Antibody Fv variants against archaeal PurS

The starting design was an antibody Fv that sat across helices, strands and a connecting loop of PurS, a subunit of phosphoribosylformylglycinamidine synthase from Archaea. Nothing was tested at the bench: all structures and effects on binding were model predictions.

Target sequence: MKTYIQLMFNSEGAAPSEIKNQLLNMGFKATKGNYDFVFEWGKEKADINELIFFADKVHAALKNCEVLFNIETV

Starting design: VH: QVQLVQSGAEVKKPGSSVKVSCKASGYTPENSRDHWVRQAPGQGLEWMGEISLVFQITDYNQRFKGRVTITADESTSTAYMELSSLRSEDTAVYYCARQFWKNGQRHVIWGQGTLVTVSS VL: DIVMTQTPLSLSVTPGQPASISCRSSQSLVDEGDINDLHWYLQKPGQSPQLLIYEASNRASGVPDRFSGSGSGTDFTLKISRVEAEDVGVYYCMQDHQRPYTFGQGTKLEIK

A model of the two together, with the target as the first chain:
């Protein structure tokens, strides 16, 4: 199971290099294509509460970066 | 400056369990990831599993067939690894390693290792 | 599992001479971001492992510039331009491309 994140940077927000460090620390790896980073869960399924907890943690980590993001878990 | 301090050496009987602790002595990013790696006497390194501290998501090496459980207490900056149904071939030094990124660089800090001896 | 094969398994070097260690993976270690998920560690006698090189070619903080890494895909090399007494130990390559993460068998470096 993988979660992909796409970022829309704000020129008044945190530097892309700083946001990259935050995502790498969280366990994301850089990727190409429509998404910028990927997180591999290491399991096949998660319940809705685990997915919401994950999304809340991503939101909290990026809250002060003035960046928009989209996540998709597959 | 930051050190990972592991719990002391243990001697265990086959069929029992061991729980090794790993505590940071200073600041590491709250989003760090902890790995557990073991080394049997005179042998190489074997990855056992990892935990994402912020997400509390674990992944395990299937070679341990569900005998390993990794947990973490973010409030105390302490990670734990429990290995159950011990066998003599589980005799090894067990390491924790904390991985994080700072200033565009990858850092990995290792604990001092914990010797676990399994003998009848 | 990705198998990591190191050659040689043992290396005896005169101080000041170069050393070279090869690591081959059973699968490509190039990730979705075109990064090689290959890292090198040194375990000095009686010590915990320490990171030397990450992502094939980047020196970790505090690692002398006599250490360099190269390679891509399945073939990787660690080089020490001039071996010093403090470089003695066992060198491991490690992949974090695919779980379970795996190490090479190790290469023991000794001084002649």

Numbering runs sequentially along each chain, with no antibody scheme. Binder residues are marked heavy or light, and all others are the target's.

Heavy F55 lay among target M26, F28, F39, F54, K57 and V58, flanked in CDR-H2 by heavy V54 and heavy I57. Heavy N31 rested on N25 and M26, heavy R33 on G27, and heavy W101 on L24. The light chain met a more polar surface, where light E32, light D34 and light D37 formed salt bridges with K2, K32 and K29, respectively.

Heavy I57M left computed binding about level with the start, which stayed the incumbent, or best design so far. Methionine leaned on F39 and W41 as isoleucine had, suggesting that these aromatic rings accepted either a straight or a branched hydrophobic side chain.

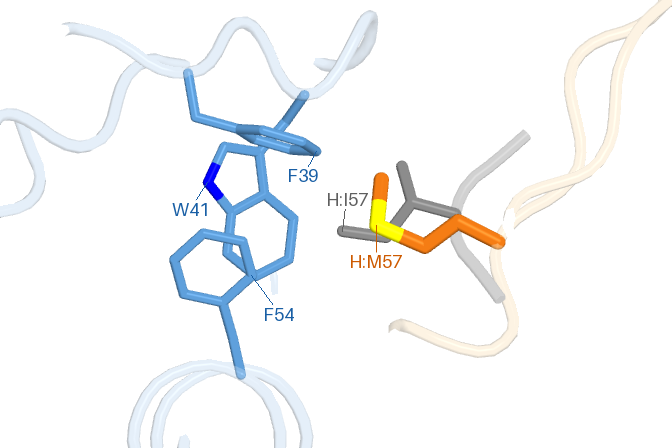
Heavy I57M beside target F39, W41 and F54, with the old side chain in gray, the new one in orange and target residues in blue. Dashes in these pictures mark polar contacts in a single prediction; the text follows the consensus of the predictions, so the two can differ.

Light R99I sent computed binding far down. The CDR-L3 arginine had only grazed E40 and G42, yet with isoleucine the Fv could not be placed reliably on the target. Attraction to the acidic E40 may have mattered, but such faint contacts do not explain the size of the loss.

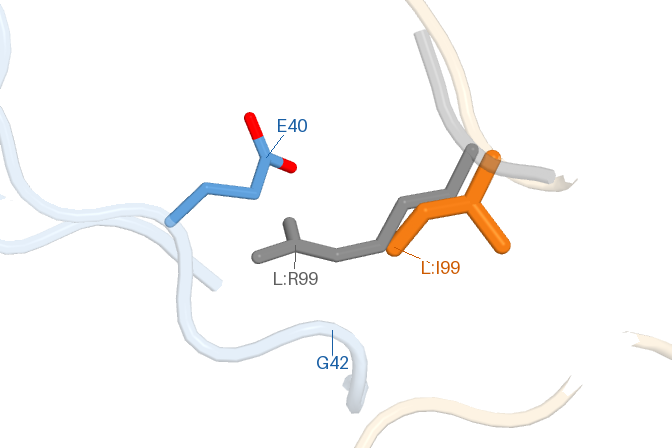
Light R99I near target E40 and G42.

Light G33F badly underperformed the incumbent in silico. The glycine had made a backbone-to-backbone hydrogen bond with A30, while the variant had no dependable binding pose. Where two main chains approach so closely, there may have been no room for a rigid aromatic ring.

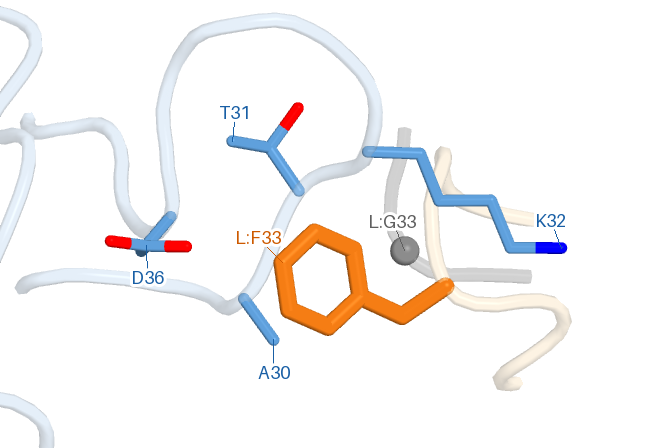
Light G33F laid onto the earlier design's pose, with target A30, T31, K32 and D36.

The predicted effect of heavy R33I was strongly positive, and this variant became the incumbent. Isoleucine lay against G27 as arginine had, and heavy S52 gained a hydrogen bond to the M26 backbone. A target glycine offers no side chain to pair with a charge, so a compact nonpolar residue probably let the heavy chain settle more easily against this loop.

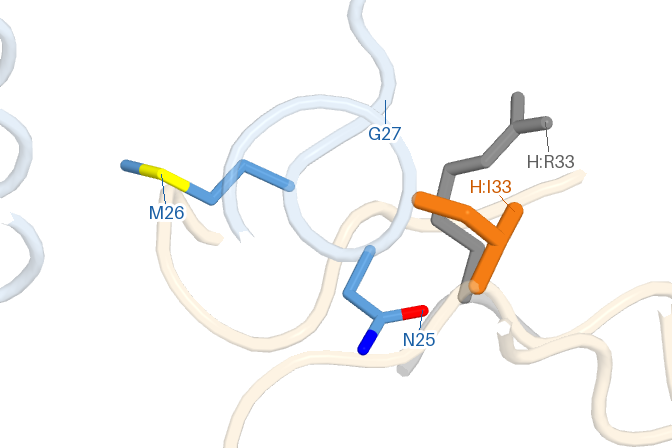
Heavy R33I beside target N25, M26 and G27.

Heavy I57K with light R99I was expected to be a much weaker binder. In the incumbent, light R99 now formed a salt bridge with E40 and a hydrogen bond to its backbone, and isoleucine kept neither. The new lysine stayed on F39 and W41 and bonded to the W41 backbone, but gave up F54. Heavy I33 also left G27, and heavy F55 left F28. Given its earlier showing alone, light R99I was the likelier cause, though this pair did not separate the two.

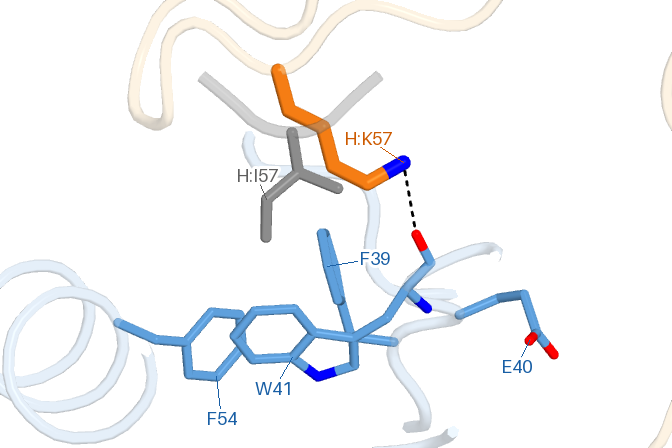
Heavy I57K with target F39, E40, W41 and F54.

Combining heavy V54W, heavy I57Y, light D31L and light R99H brought computed binding down sharply. The pose shifted. Tryptophan kept valine's partners, M26 and target K57, while tyrosine held only W41. Leucine reached K2, K29, V38 and E40 where aspartate had just brushed A30, and histidine traded arginine's bonds with E40 for contacts with G42 and K43. Heavy Q56 picked up F53 and heavy D59 met K43, but heavy I33 and heavy S52 lost their hold on G27 and M26. The larger aromatics may have displaced the Fv, although no single mutation could be blamed.

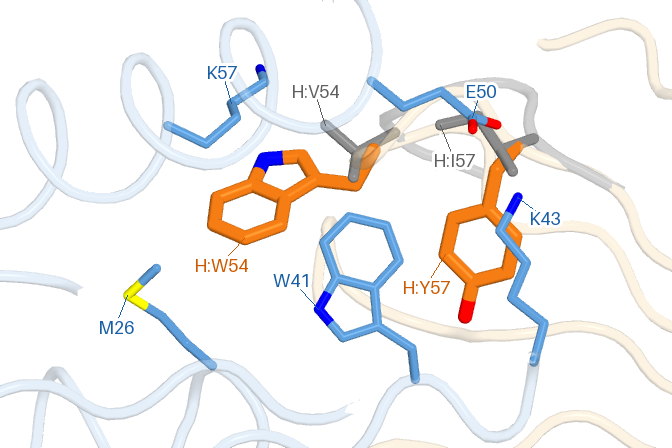
Heavy I57Y and heavy V54W, with the old binder laid onto the new pose, near target M26, W41, K43, E50 and K57.

A variant carrying heavy S32G, heavy F100W, light H97F and light R99I underperformed in silico. Glycine preserved the backbone hydrogen bond with N25, and the new tryptophan and phenylalanine merely skimmed N25 and K29, like the residues they replaced. Heavy G104 gained a backbone hydrogen bond to N21. The clearest loss was again the pairing of light R99 with E40, a plausible cause that was not isolated here.

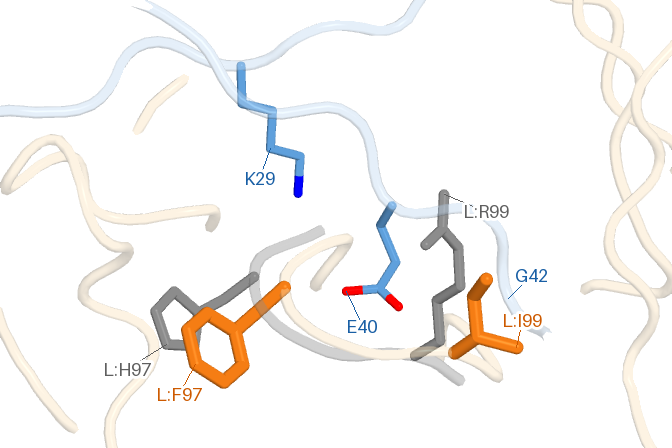
Light R99I and light H97F with target K29, E40 and G42.

Heavy V54Q was expected to hurt binding. Glutamine still lay against M26 and target K57, and even added a hydrogen bond to that lysine's backbone. The contacts alone do not account for the drop; perhaps stripping water from an amide beside the hydrophobic patch cost more than the bond returned.

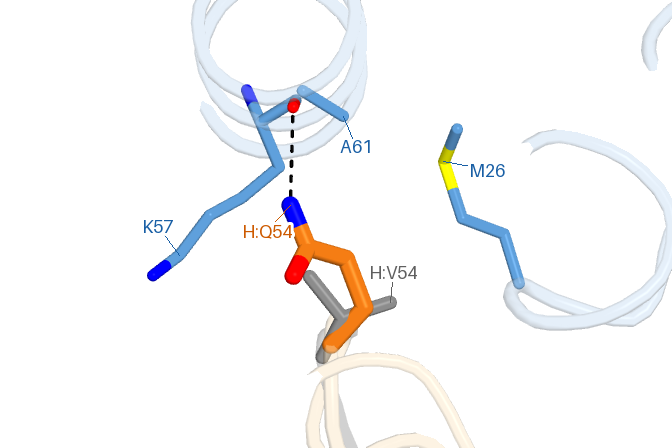
Heavy V54Q beside target M26, K57 and A61.

With light D37G, the predicted effect was roughly neutral, and the incumbent stood. The salt bridge to K29 disappeared, as did the backbone hydrogen bonds from light E32 to K32 and from light G33 to A30. Exposed polar bonds compete with water, which might explain why losing them cost so little.

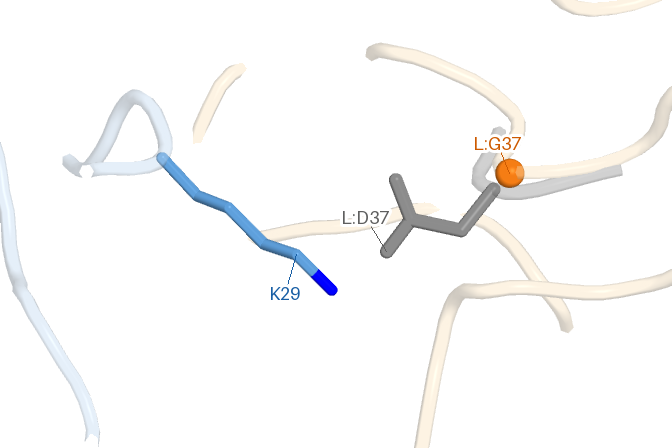
Light D37G and target K29.

Heavy H107N made no appreciable difference to computed binding and was not kept. Neither histidine nor asparagine made lasting contact with the target, so this CDR-H3 position appeared to lie outside the interface.

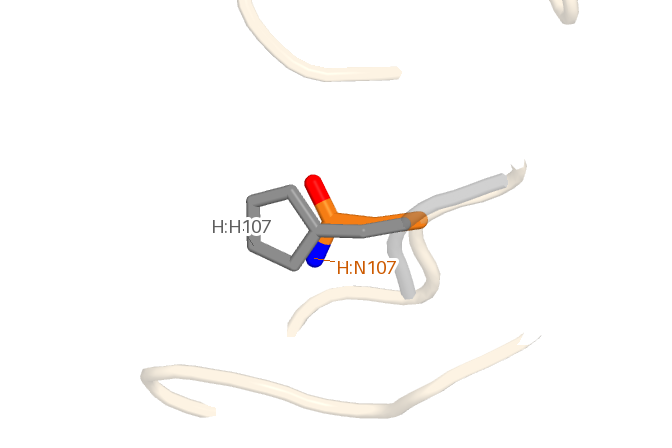
Heavy H107N, with no target residue close enough to draw.

Heavy F100L performed on a par with the incumbent in silico and was also left behind. Both side chains only brushed N25, so the aromatic ring apparently offered the target nothing that leucine could not.

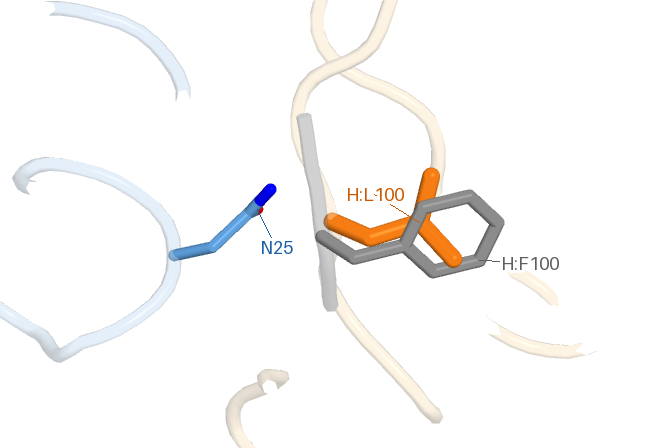
Heavy F100L near target N25.

Heavy N31M was expected neither to help nor to hurt, leaving the incumbent in place. Methionine kept N25 and M26 and stretched to Q22 and A61, while heavy V54 lost its contact with M26. The gain and the loss may have cancelled.

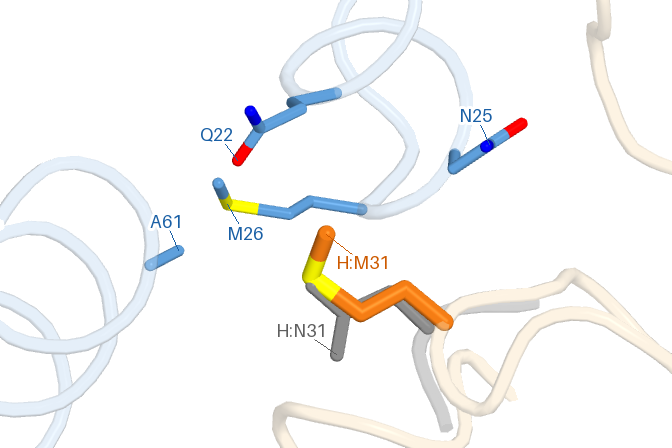
Heavy N31M among target Q22, N25, M26 and A61.

With heavy G104N, computed binding went up, and the mutation joined heavy R33I in the incumbent. Glycine had scarcely reached N21, whereas asparagine made a hydrogen bond with K20. A short amide side chain probably suited this polar edge of the site, giving CDR-H3 an extra point of attachment.

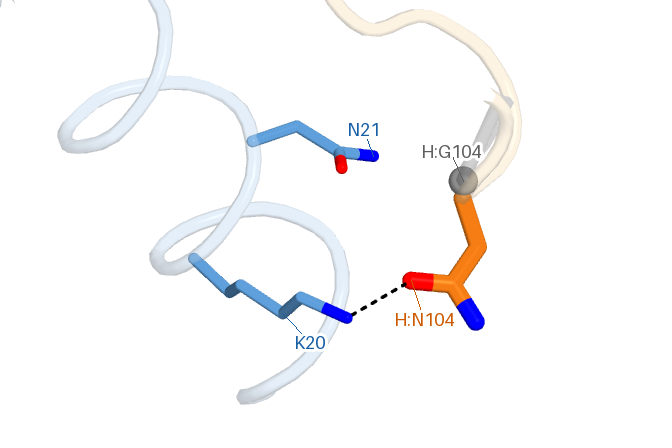
Heavy G104N with target K20 and N21.

Heavy S52I together with light G33K outperformed the incumbent in silico, and both were carried forward. Isoleucine replaced serine's hydrogen bond to the M26 backbone with nonpolar contact against M26 and F39. Lysine lay along A30 and T31 without glycine's backbone bond, and light E32 gained a hydrogen bond to the K32 backbone. Heavy S32 lost its backbone bond with N25, heavy I33 its contact with G27, and heavy F55 its contact with F28. Better cover of the hydrophobic patch may have outweighed these losses, but neither mutation was tried alone.

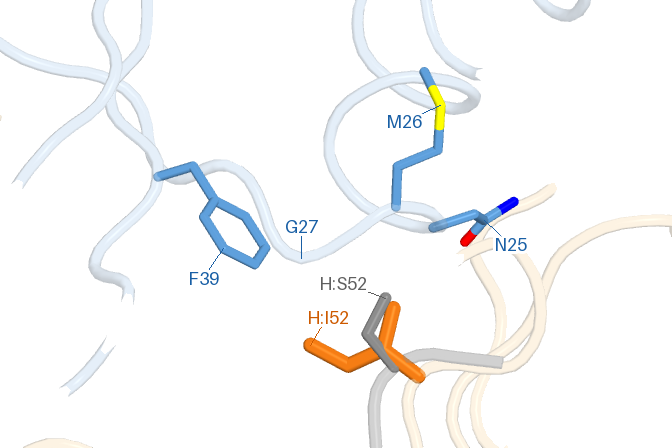
Heavy S52I beside target N25, M26, G27 and F39.

Heavy S32I, heavy L53T, heavy I57K and the reversion light K33G gave a variant expected to be a stronger binder, which became the incumbent. Heavy position 32 still only grazed N25, and heavy position 53 remained clear of the target. Heavy K57 kept F39 and W41 and added a hydrogen bond to the W41 backbone, as suits a hydrocarbon stem with a polar tip. The restored glycine regained its bond with A30, and light E32 swapped hydrogen bonds to T31 and the K32 backbone for a salt bridge with K2 and a hydrogen bond to Y4. Either region could have supplied the gain.

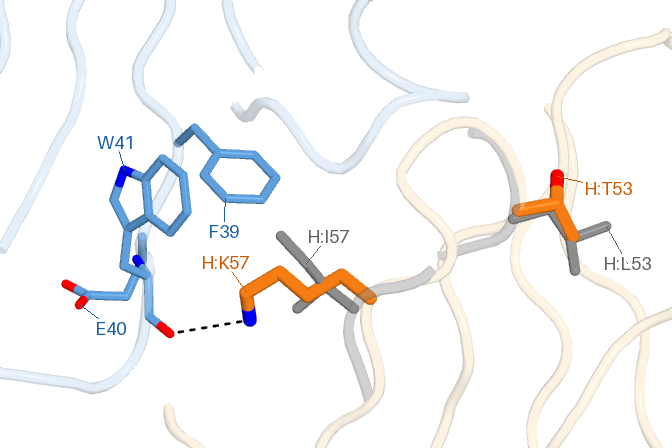
Heavy I57K and heavy L53T with target F39, E40 and W41.

For light E32Q plus light D37W, the predicted effect was negative. Glutamine made only a hydrogen bond to T31, where glutamate had also engaged K2, Y4 and K32. Tryptophan lay against K29 with no salt bridge, and light G33 lost its bond with A30. Since removing the light D37 charge had earlier been neutral, the lost glutamate seemed the likelier cause, though tryptophan's bulk could also have contributed.

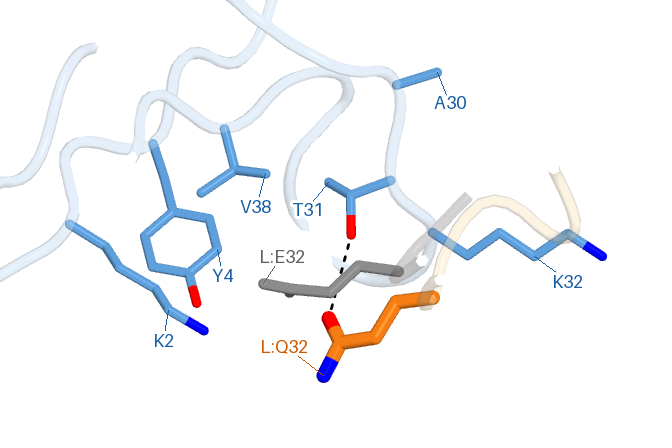
Light E32Q among target K2, Y4, A30, T31, K32 and V38.

Heavy W101L lowered computed binding steeply. Leucine kept the same partners, touching N21 and L24 and bonding through its backbone to N25. Heavy N31 gained contact with M26, but heavy N104 lost the hydrogen bond it had by then formed with N21. The broad indole may have covered the helix and braced CDR-H3 in a way that the smaller leucine could not.

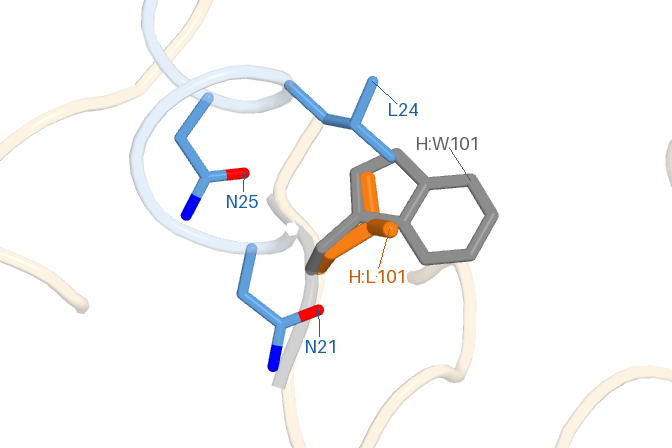
Heavy W101L against target N21, L24 and N25.

The best design overall carried heavy S32I, R33I, S52I, L53T, I57K and G104N, with the light chain back at its starting sequence. It was expected to be a far stronger binder than the start, and its interface was modelled with confidence.

Final design: VH: QVQLVQSGAEVKKPGSSVKVSCKASGYTPENIIDHWVRQAPGQGLEWMGEIITVFQKTDYNQRFKGRVTITADESTSTAYMELSSLRSEDTAVYYCARQFWKNNQRHVIWGQGTLVTVSS VL: DIVMTQTPLSLSVTPGQPASISCRSSQSLVDEGDINDLHWYLQKPGQSPQLLIYEASNRASGVPDRFSGSGSGTDFTLKISRVEAEDVGVYYCMQDHQRPYTFGQGTKLEIK

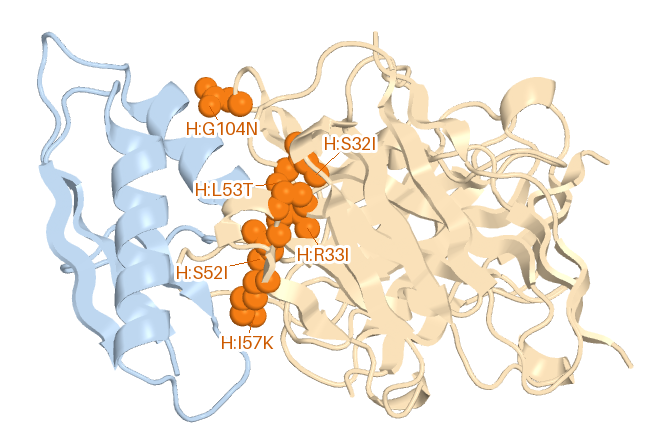
The whole final complex, with the target in pale blue, the binder in pale orange and side chains that differ from the start as orange spheres.

Against this target, the predictions favored nonpolar cover around M26, G27 and F39. The clearest single gain came from isoleucine in place of arginine at heavy 33. Heavy F55, never varied, sat at the center of the patch, with valine at heavy 54 preferred to glutamine. Isoleucine at heavy 52 and lysine at heavy 57 featured in gains only alongside other mutations. At the helix bearing N21 and L24, the predictions favored tryptophan at heavy 101 and a small hydrogen-bonding side chain such as asparagine at heavy 104.

On the light chain they favored complementary charge: arginine at light 99 near E40 and, less certainly, glutamate at light 32 near K2 and Y4. Glycine suited light 33, although a flexible lysine was accommodated in one pairing. The lone substitutions at heavy 31, 100 and 107 and at light 37 mattered little. The changes to avoid, by these predictions, were replacing light R99, shrinking heavy W101, putting an aromatic ring at light 33 and making heavy 54 polar.